Side-chain substitutions in a nanobody against archaeal ribosomal protein uL23

Target, large ribosomal subunit protein uL23: MKDYDVLINPLTTEKSVRLMESQNKLVFVVSPKSTKLEVKKAVETMFNVKVEKVNTQIQKGRKVALITLGADFSAMDIATKLGIL

Starting nanobody (VHH): QVQLQESGGGLVQAGDSLRLSCAASGRTSSIKTMGWFRQAPGKEREFVAGILWSIGNTHYADFVKGRFTISRDNVKNTVYLQMNSLKPEDTAVYYCAASRRFVKLLDVSDVDYWGQGTQVTVSS

The site on the target comprised helical residues Tyr4, Asp5, Met46, Phe47 and Thr80 to Leu82, strand residues Ile8, Asn9, Pro10 and Phe28, and loop residues Leu7, Thr12 and Gly83 to Leu85. The starting nanobody approached Tyr4 and Asp5 with CDR1, Pro10 and the Gly83 loop with CDR2, and a largely hydrophobic patch around Phe28 with CDR3. Numbering is sequential along each chain and follows no antibody scheme. All structures and effects on binding were computed, and none was measured. Substitutions were made in the nanobody, and each design was compared with its parent, the best design up to that point.

R100L, R101H and F102L, all in CDR3, were strongly disfavored by the calculation. In the parent, Arg100 hydrogen-bonded to target Tyr4, Arg101 lay against Met46, and Phe102 nestled among Asn9, Pro10, Phe28, Met46 and Phe47. The variant could not be placed reliably. Leucine offers neither a hydrogen-bonding side chain nor an aromatic face, so several losses may have combined.

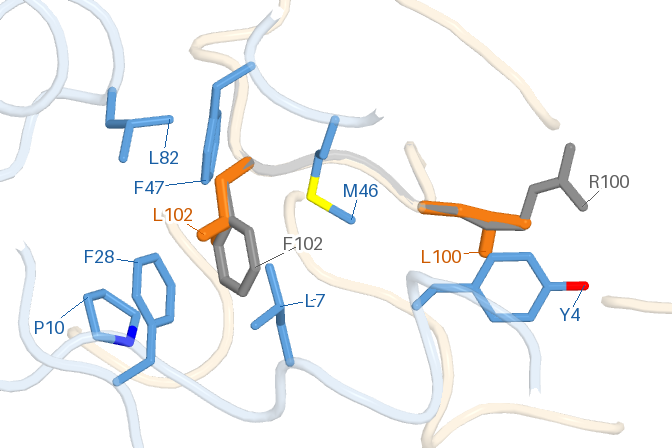
F102L and R100L overlaid on the parent's pose near Tyr4, Phe28 and Phe47, with old side chains gray, new ones orange and target residues blue. These views use one predicted model apiece and draw its polar contacts as dashes; the text goes by what most predictions agree on, which may be fewer bonds.

The combination of K32N, R101G and F102M gave a much poorer predicted binder, with no dependable binding geometry. Lys32 in CDR1 had rested on target Tyr4 and hydrogen-bonded to the backbone of Tyr4 and Leu7. Asparagine may be too short for that, although the design also removed the side chain at 101 and the ring at 102.

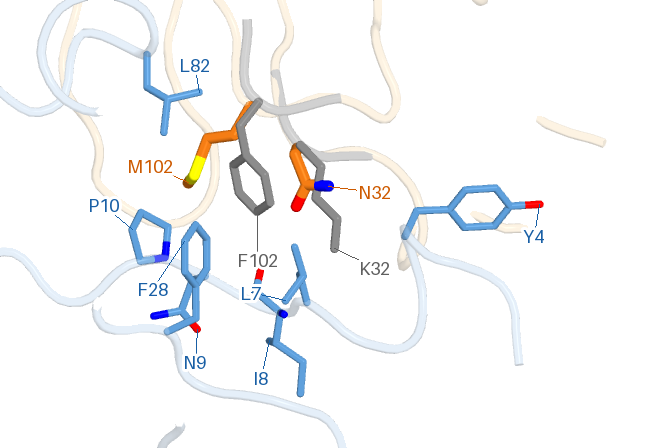
F102M and K32N overlaid on the parent's pose near target Tyr4, Leu7, Pro10 and Phe28.

F102W alone came out far behind in the prediction. The phenylalanine had fitted against the target's hydrophobic patch, whereas the tryptophan variant had no well-defined pose. The larger indole was apparently hard to accommodate in this parent.

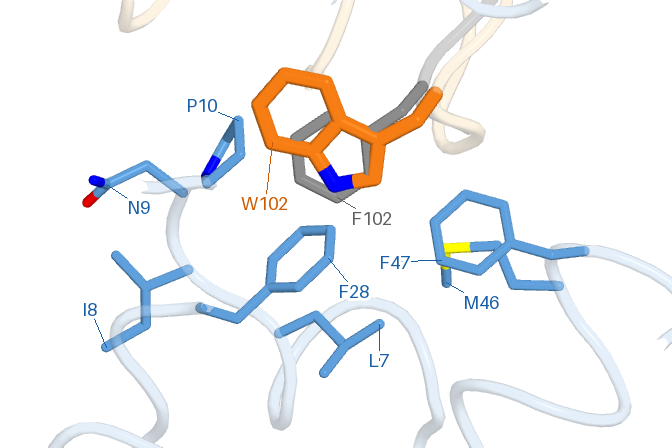
F102W beside target Pro10, Phe28, Met46 and Phe47.

S30N with L52N was expected to reduce affinity. Asn30 in CDR1 kept the serine's contact with target Tyr4 and added a hydrogen bond to Asp5. In CDR2, Asn52 replaced the leucine's packing against Gly83 with a bond to its backbone. Nanobody Asn57 also shifted a backbone bond from Ile84 to Leu85, and Phe102 reached Ile84. The new polar contacts may not have repaid the cost of shedding water and losing leucine's nonpolar surface.

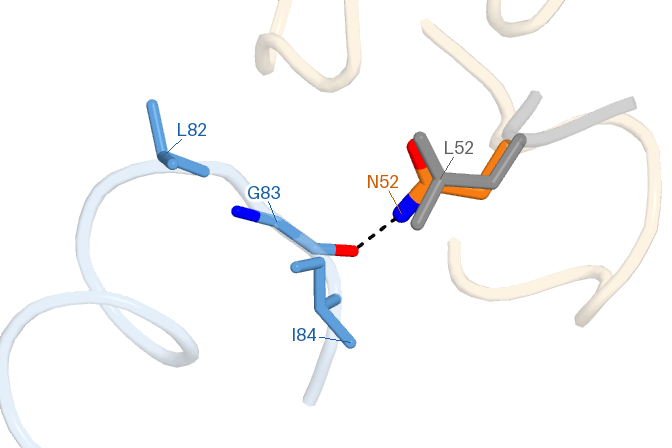
L52N beside target Leu82, Gly83 and Ile84.

The calculation heavily disfavored R27T with K104W. Arg27 in CDR1 had formed a salt bridge with target Asp5, and Lys104 in CDR3 had lain along Leu82 and Gly83. No reliable complex emerged, so the short threonine and the bulky tryptophan could not be judged separately.

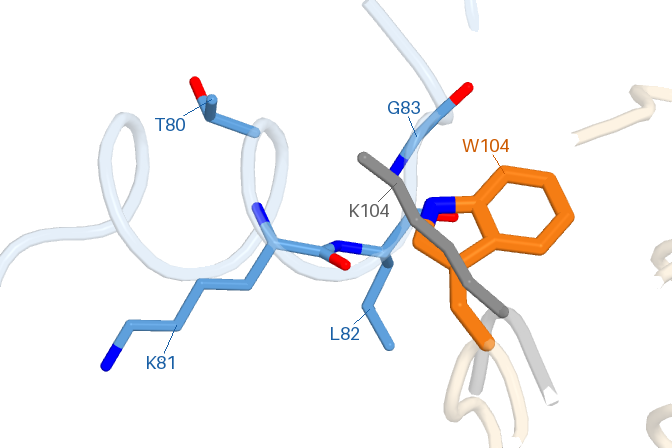
K104W beside target Thr80, Lys81, Leu82 and Gly83.

N57Y and F102Y together produced a far poorer predicted binder, whose position on the target was uncertain. Asn57 in CDR2 had hydrogen-bonded to the backbone of target Gly83 and Ile84, a role suited to a compact amide. Tyrosine at 102 would bring a hydroxyl toward mostly nonpolar neighbors. Either substitution could have been costly.

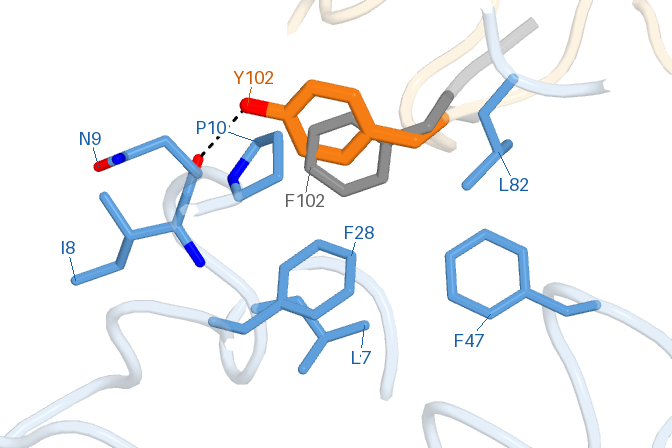
F102Y beside target Leu7, Pro10, Phe28 and Phe47.

A design carrying S30N, K32R and R101Y fell well behind in the prediction. The original residues had contacted target Tyr4, the nearby backbone and Met46, and no trustworthy pose showed what their replacements did. Arginine preserved the charge at 32, but its broad guanidinium may have fitted less well than lysine's amine.

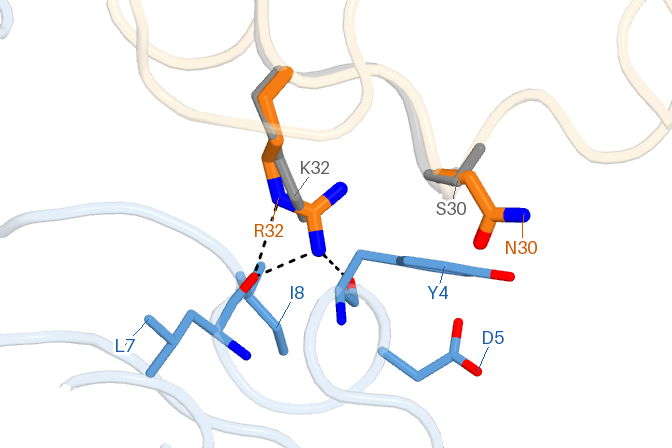
K32R and S30N beside target Tyr4, Asp5, Leu7 and Ile8.

R27Y was favored by the calculation, and this design became the parent. The arginine's salt bridge with target Asp5 gave way to a hydrogen bond from tyrosine. Asp5 thus did not seem to need a charged partner. A stiffer side chain may lose less freedom on binding, although the contacts alone did not explain the gain.

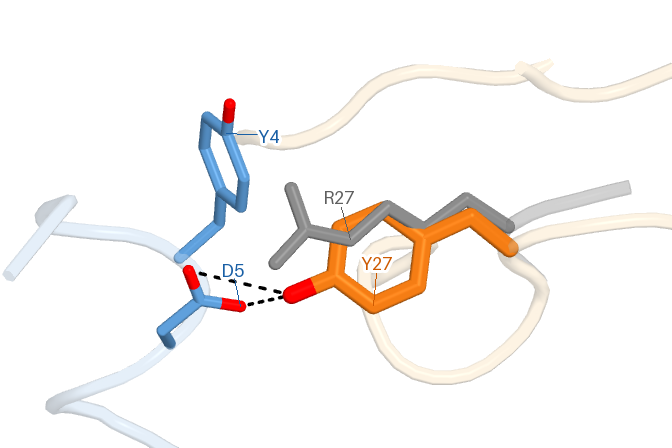
R27Y beside target Tyr4 and Asp5.

Combining R100W, F102A and K104Q was expected to reduce affinity sharply, and the variant had no settled pose. Arg100 had lain against target Tyr4, Lys104 against Leu82 and Gly83, and Phe102 across the hydrophobic patch, now including Leu7. Cutting that ring back to a methyl group was a plausible cause, but two positive charges disappeared with it.

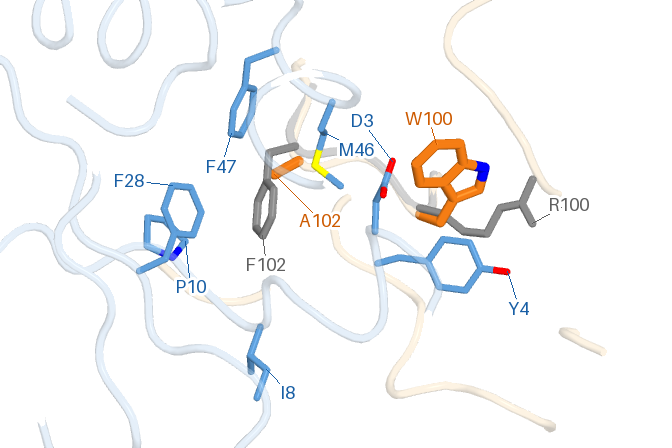
F102A and R100W overlaid on the parent's pose near target Tyr4, Phe28, Met46 and Phe47.

Y27R with N57I came out far behind the parent in the prediction. Arg27 restored the salt bridge to target Asp5, while Ile57 lay against Ile84 and lost the asparagine's bond to the Gly83 backbone. The reversion undid an earlier gain, and the size of the drop suggested that this loop also preferred a hydrogen-bonding partner at 57.

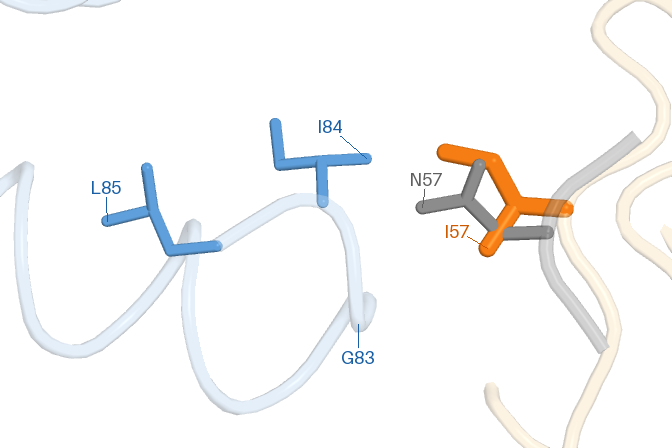
N57I beside target Gly83, Ile84 and Leu85.

I55P, F102W and V103A yielded a better predicted binder, and all were carried forward. Trp102 kept the phenylalanine's contacts and extended them to target Ile8. In CDR2, Pro55 only grazed Pro10, Thr12 and Ile84, whereas isoleucine had sat firmly against Pro10 and Ile84. Ala103 brushed Leu82, where valine had made no consistent contact. Since F102W alone had been strongly disfavored, its effect appeared to depend on context. The smaller residues at 55 and 103 may have let the indole settle, though Tyr27 was now present too.

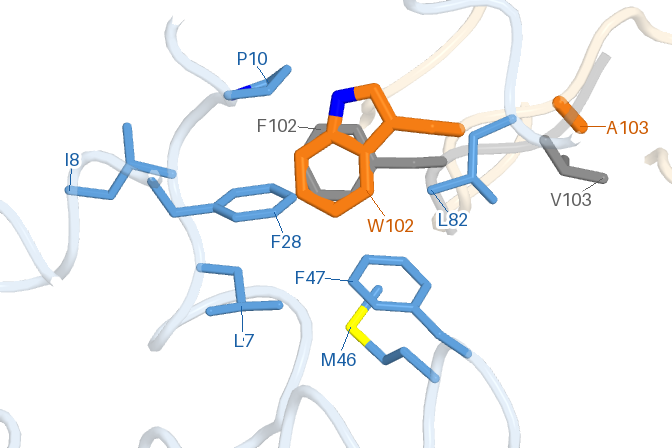
F102W and V103A beside target Ile8, Phe28, Phe47 and Leu82.

S29Y, R100Y and A103Y were markedly disfavored by the calculation. Tyr29 in CDR1 skimmed target Asp5 and Ile8, where serine had made no lasting contact. Tyr100 lay against Tyr4 as arginine had, and Tyr103 spread the alanine's light contact with Leu82 to Met46 and Lys81. Nanobody Ser30 gained hydrogen bonds to Asp5 and the Tyr4 backbone. These additions did not account for the loss, though the rings may have added bulk without fitting closely.

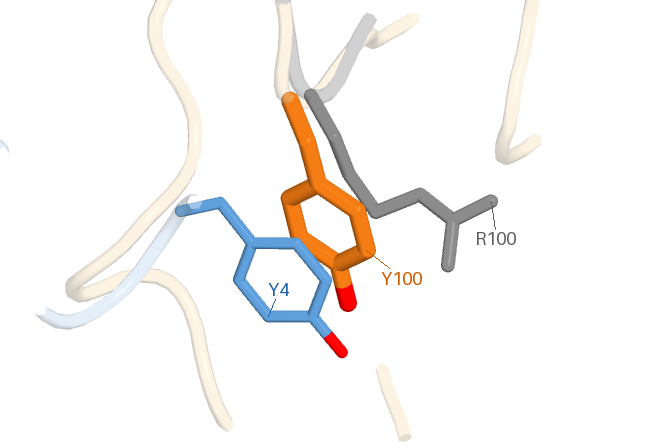
R100Y beside target Tyr4.

The CDR2 pair L52G and S54A made a much poorer predicted binder. Glycine gave up the leucine's packing against target Gly83 and Ile84, and the faint contacts at 54 moved from Asn9 and Pro10 to Gly83 and Ile84. Nanobody Trp53 settled against Asn9 and Pro10, and Tyr27 against Asp5, but Asn57 lost its bond to Gly83. The loop appeared to have shifted, possibly for want of support from Leu52.

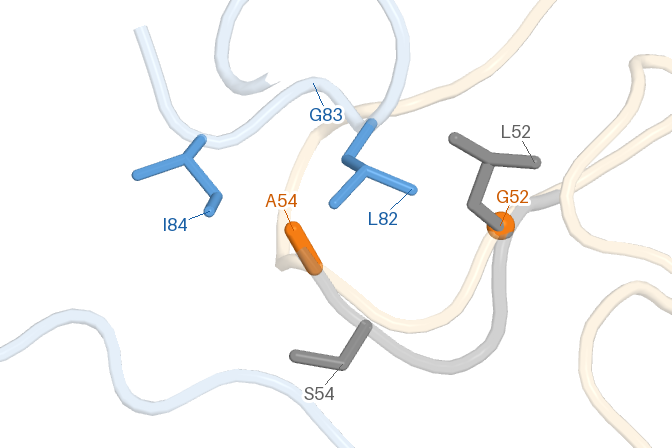
S54A and L52G near target Leu82, Gly83 and Ile84, with the parent overlaid on the new pose.

A large fall in affinity was expected from K32R with S54P. Arg32 kept the bonds to the backbone of target Tyr4 and Leu7, but lost the one Lys32 had by then formed with Ile8, along with its packing against Tyr4. Nanobody Tyr27 now met Tyr4, and Pro54 pressed against Asn9, which serine had only brushed. Poorer backbone recognition or a CDR2 constrained by adjacent prolines could have been responsible.

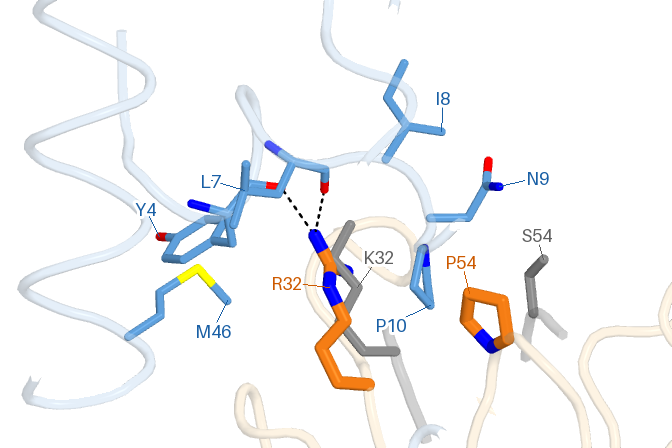
K32R and S54P beside target Tyr4, Leu7, Ile8 and Asn9.

K32R paired with P55F was strongly disfavored, and the calculation found no convincing pose. Besides replacing the lysine that bonded to the target backbone, it put a large ring where proline had lightly met Pro10, Thr12 and Ile84. Every design with Arg32 had fared badly, but each had carried other substitutions.

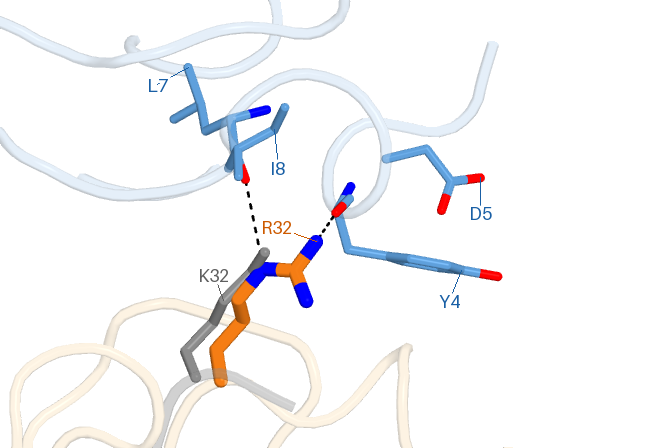
K32R beside target Tyr4, Asp5, Leu7 and Ile8.

S54M on its own came out behind in the prediction. Methionine lay against target Asn9, where serine had made only glancing contact with Asn9 and Pro10. Closer contact was therefore not enough, perhaps because a nonpolar chain offered little to the asparagine's amide.

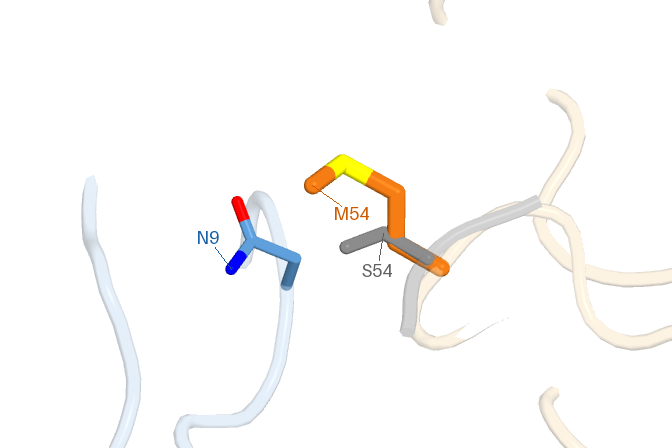
S54M beside target Asn9.

S99A with L105V was expected to enhance affinity, and both were kept in the next parent. Neither CDR3 position made persistent contact with the target before or after, but nanobody Lys104 gained a main-chain hydrogen bond to the backbone of target Leu82. The effect was probably indirect, through the shape of CDR3, and could not be assigned to either substitution alone.

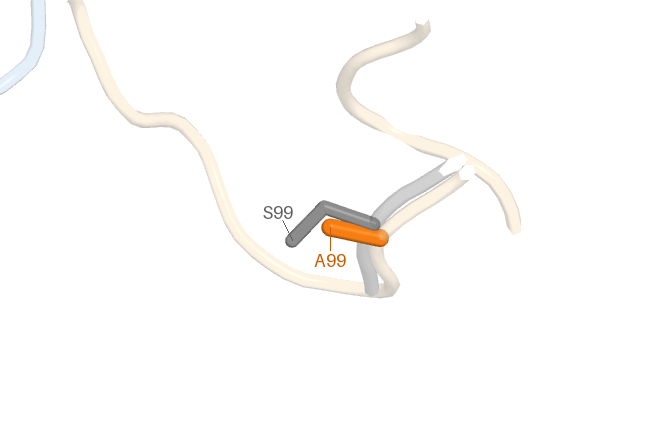
S99A, with no target residue close enough to be drawn.

S54L, P55I and W102F resulted in a poorer predicted binder. Leu54 lay against target Ile8 and Asn9, and Ile55 regained firm contact with Pro10 and Ile84. Phe102 reached Asn9 but lacked the tryptophan's contacts with Leu7, Ile8 and Ile84. The added packing in CDR2 apparently did not make up for the smaller ring, and Leu54 may have carried a cost of its own, as methionine had.

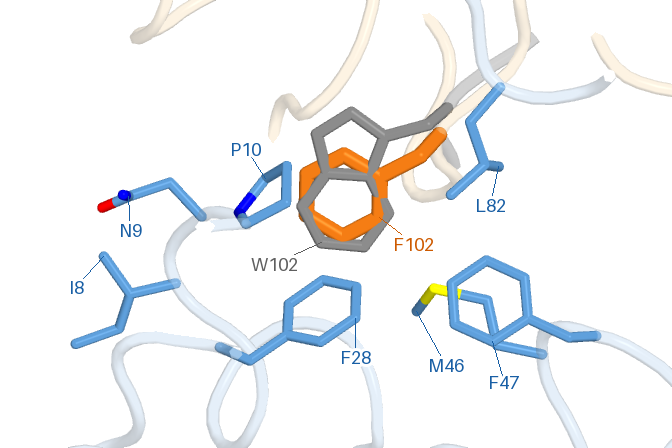
W102F beside target Ile8, Asn9, Pro10, Phe28 and Phe47.

With S30W, S54T and W102Y, the design came out far behind in the prediction and could not be positioned with confidence. Ser30 had sat against target Tyr4, Ser54 had skimmed Asn9 and Pro10, and Trp102 had spanned the hydrophobic patch. Crowding at 30 or a buried hydroxyl at 102 might have contributed, but neither was tested alone.

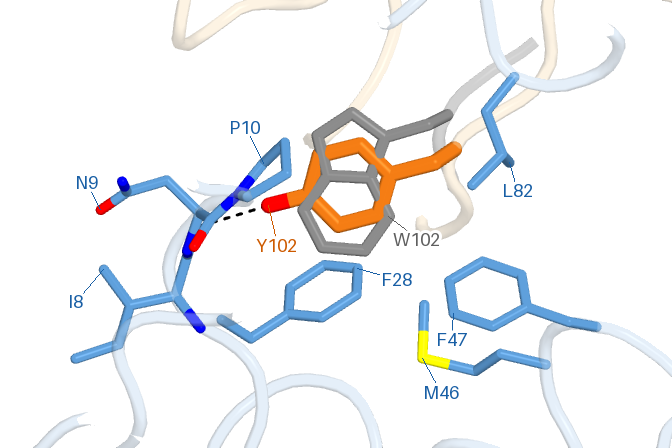
W102Y beside target Pro10, Phe28, Met46 and Phe47.

The best design carried R27Y, I55P, S99A, F102W, V103A and L105V. It was a far better predicted binder than the starting nanobody, and its interface was modelled with confidence.

Final nanobody: QVQLQESGGGLVQAGDSLRLSCAASGYTSSIKTMGWFRQAPGKEREFVAGILWSPGNTHYADFVKGRFTISRDNVKNTVYLQMNSLKPEDTAVYYCAAARRWAKVLDVSDVDYWGQGTQVTVSS

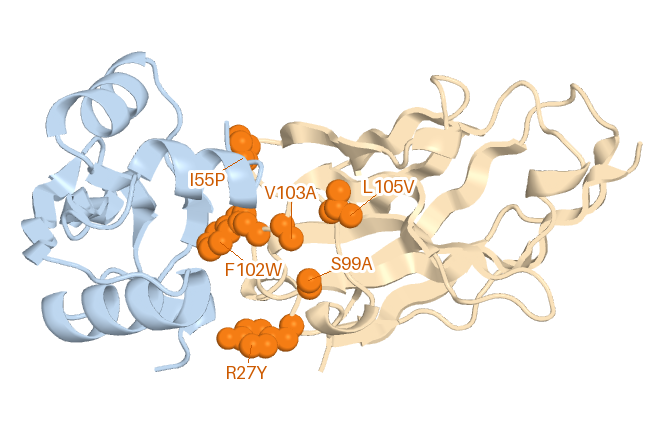
The final complex, with the target pale blue, the nanobody pale orange and side chains that differ from the start as orange spheres.

Overall, the predictions favored a large aromatic side chain without a hydroxyl at nanobody position 102, against target Leu7, Ile8, Pro10, Phe28, Met46, Phe47 and Ile84. Tryptophan was favored only in the company of Tyr27, Pro55 and Ala103. At the target's N-terminal end, the preferred arrangement had Tyr27 hydrogen-bonding to Asp5, Lys32 bonding to the backbone of Tyr4, Leu7 and Ile8, and Ser30 and Arg100 resting against Tyr4. Around target Gly83, it combined nonpolar packing from Leu52, contact from His59 and a backbone-directed hydrogen bond from Asn57. Lys104 lay against Gly83 and bonded to the Leu82 main chain, apparently helped by the Ala99 and Val105 pair.

The predictions argued against nonaromatic residues or tyrosine at 102, replacement of Lys32, Leu52 or Asn57, and larger nonpolar residues at 54, although most of that evidence came from combined substitutions. They also favored fit over added contact, since designs that gained hydrogen bonds or packing at the edges of the site repeatedly fell behind their parents.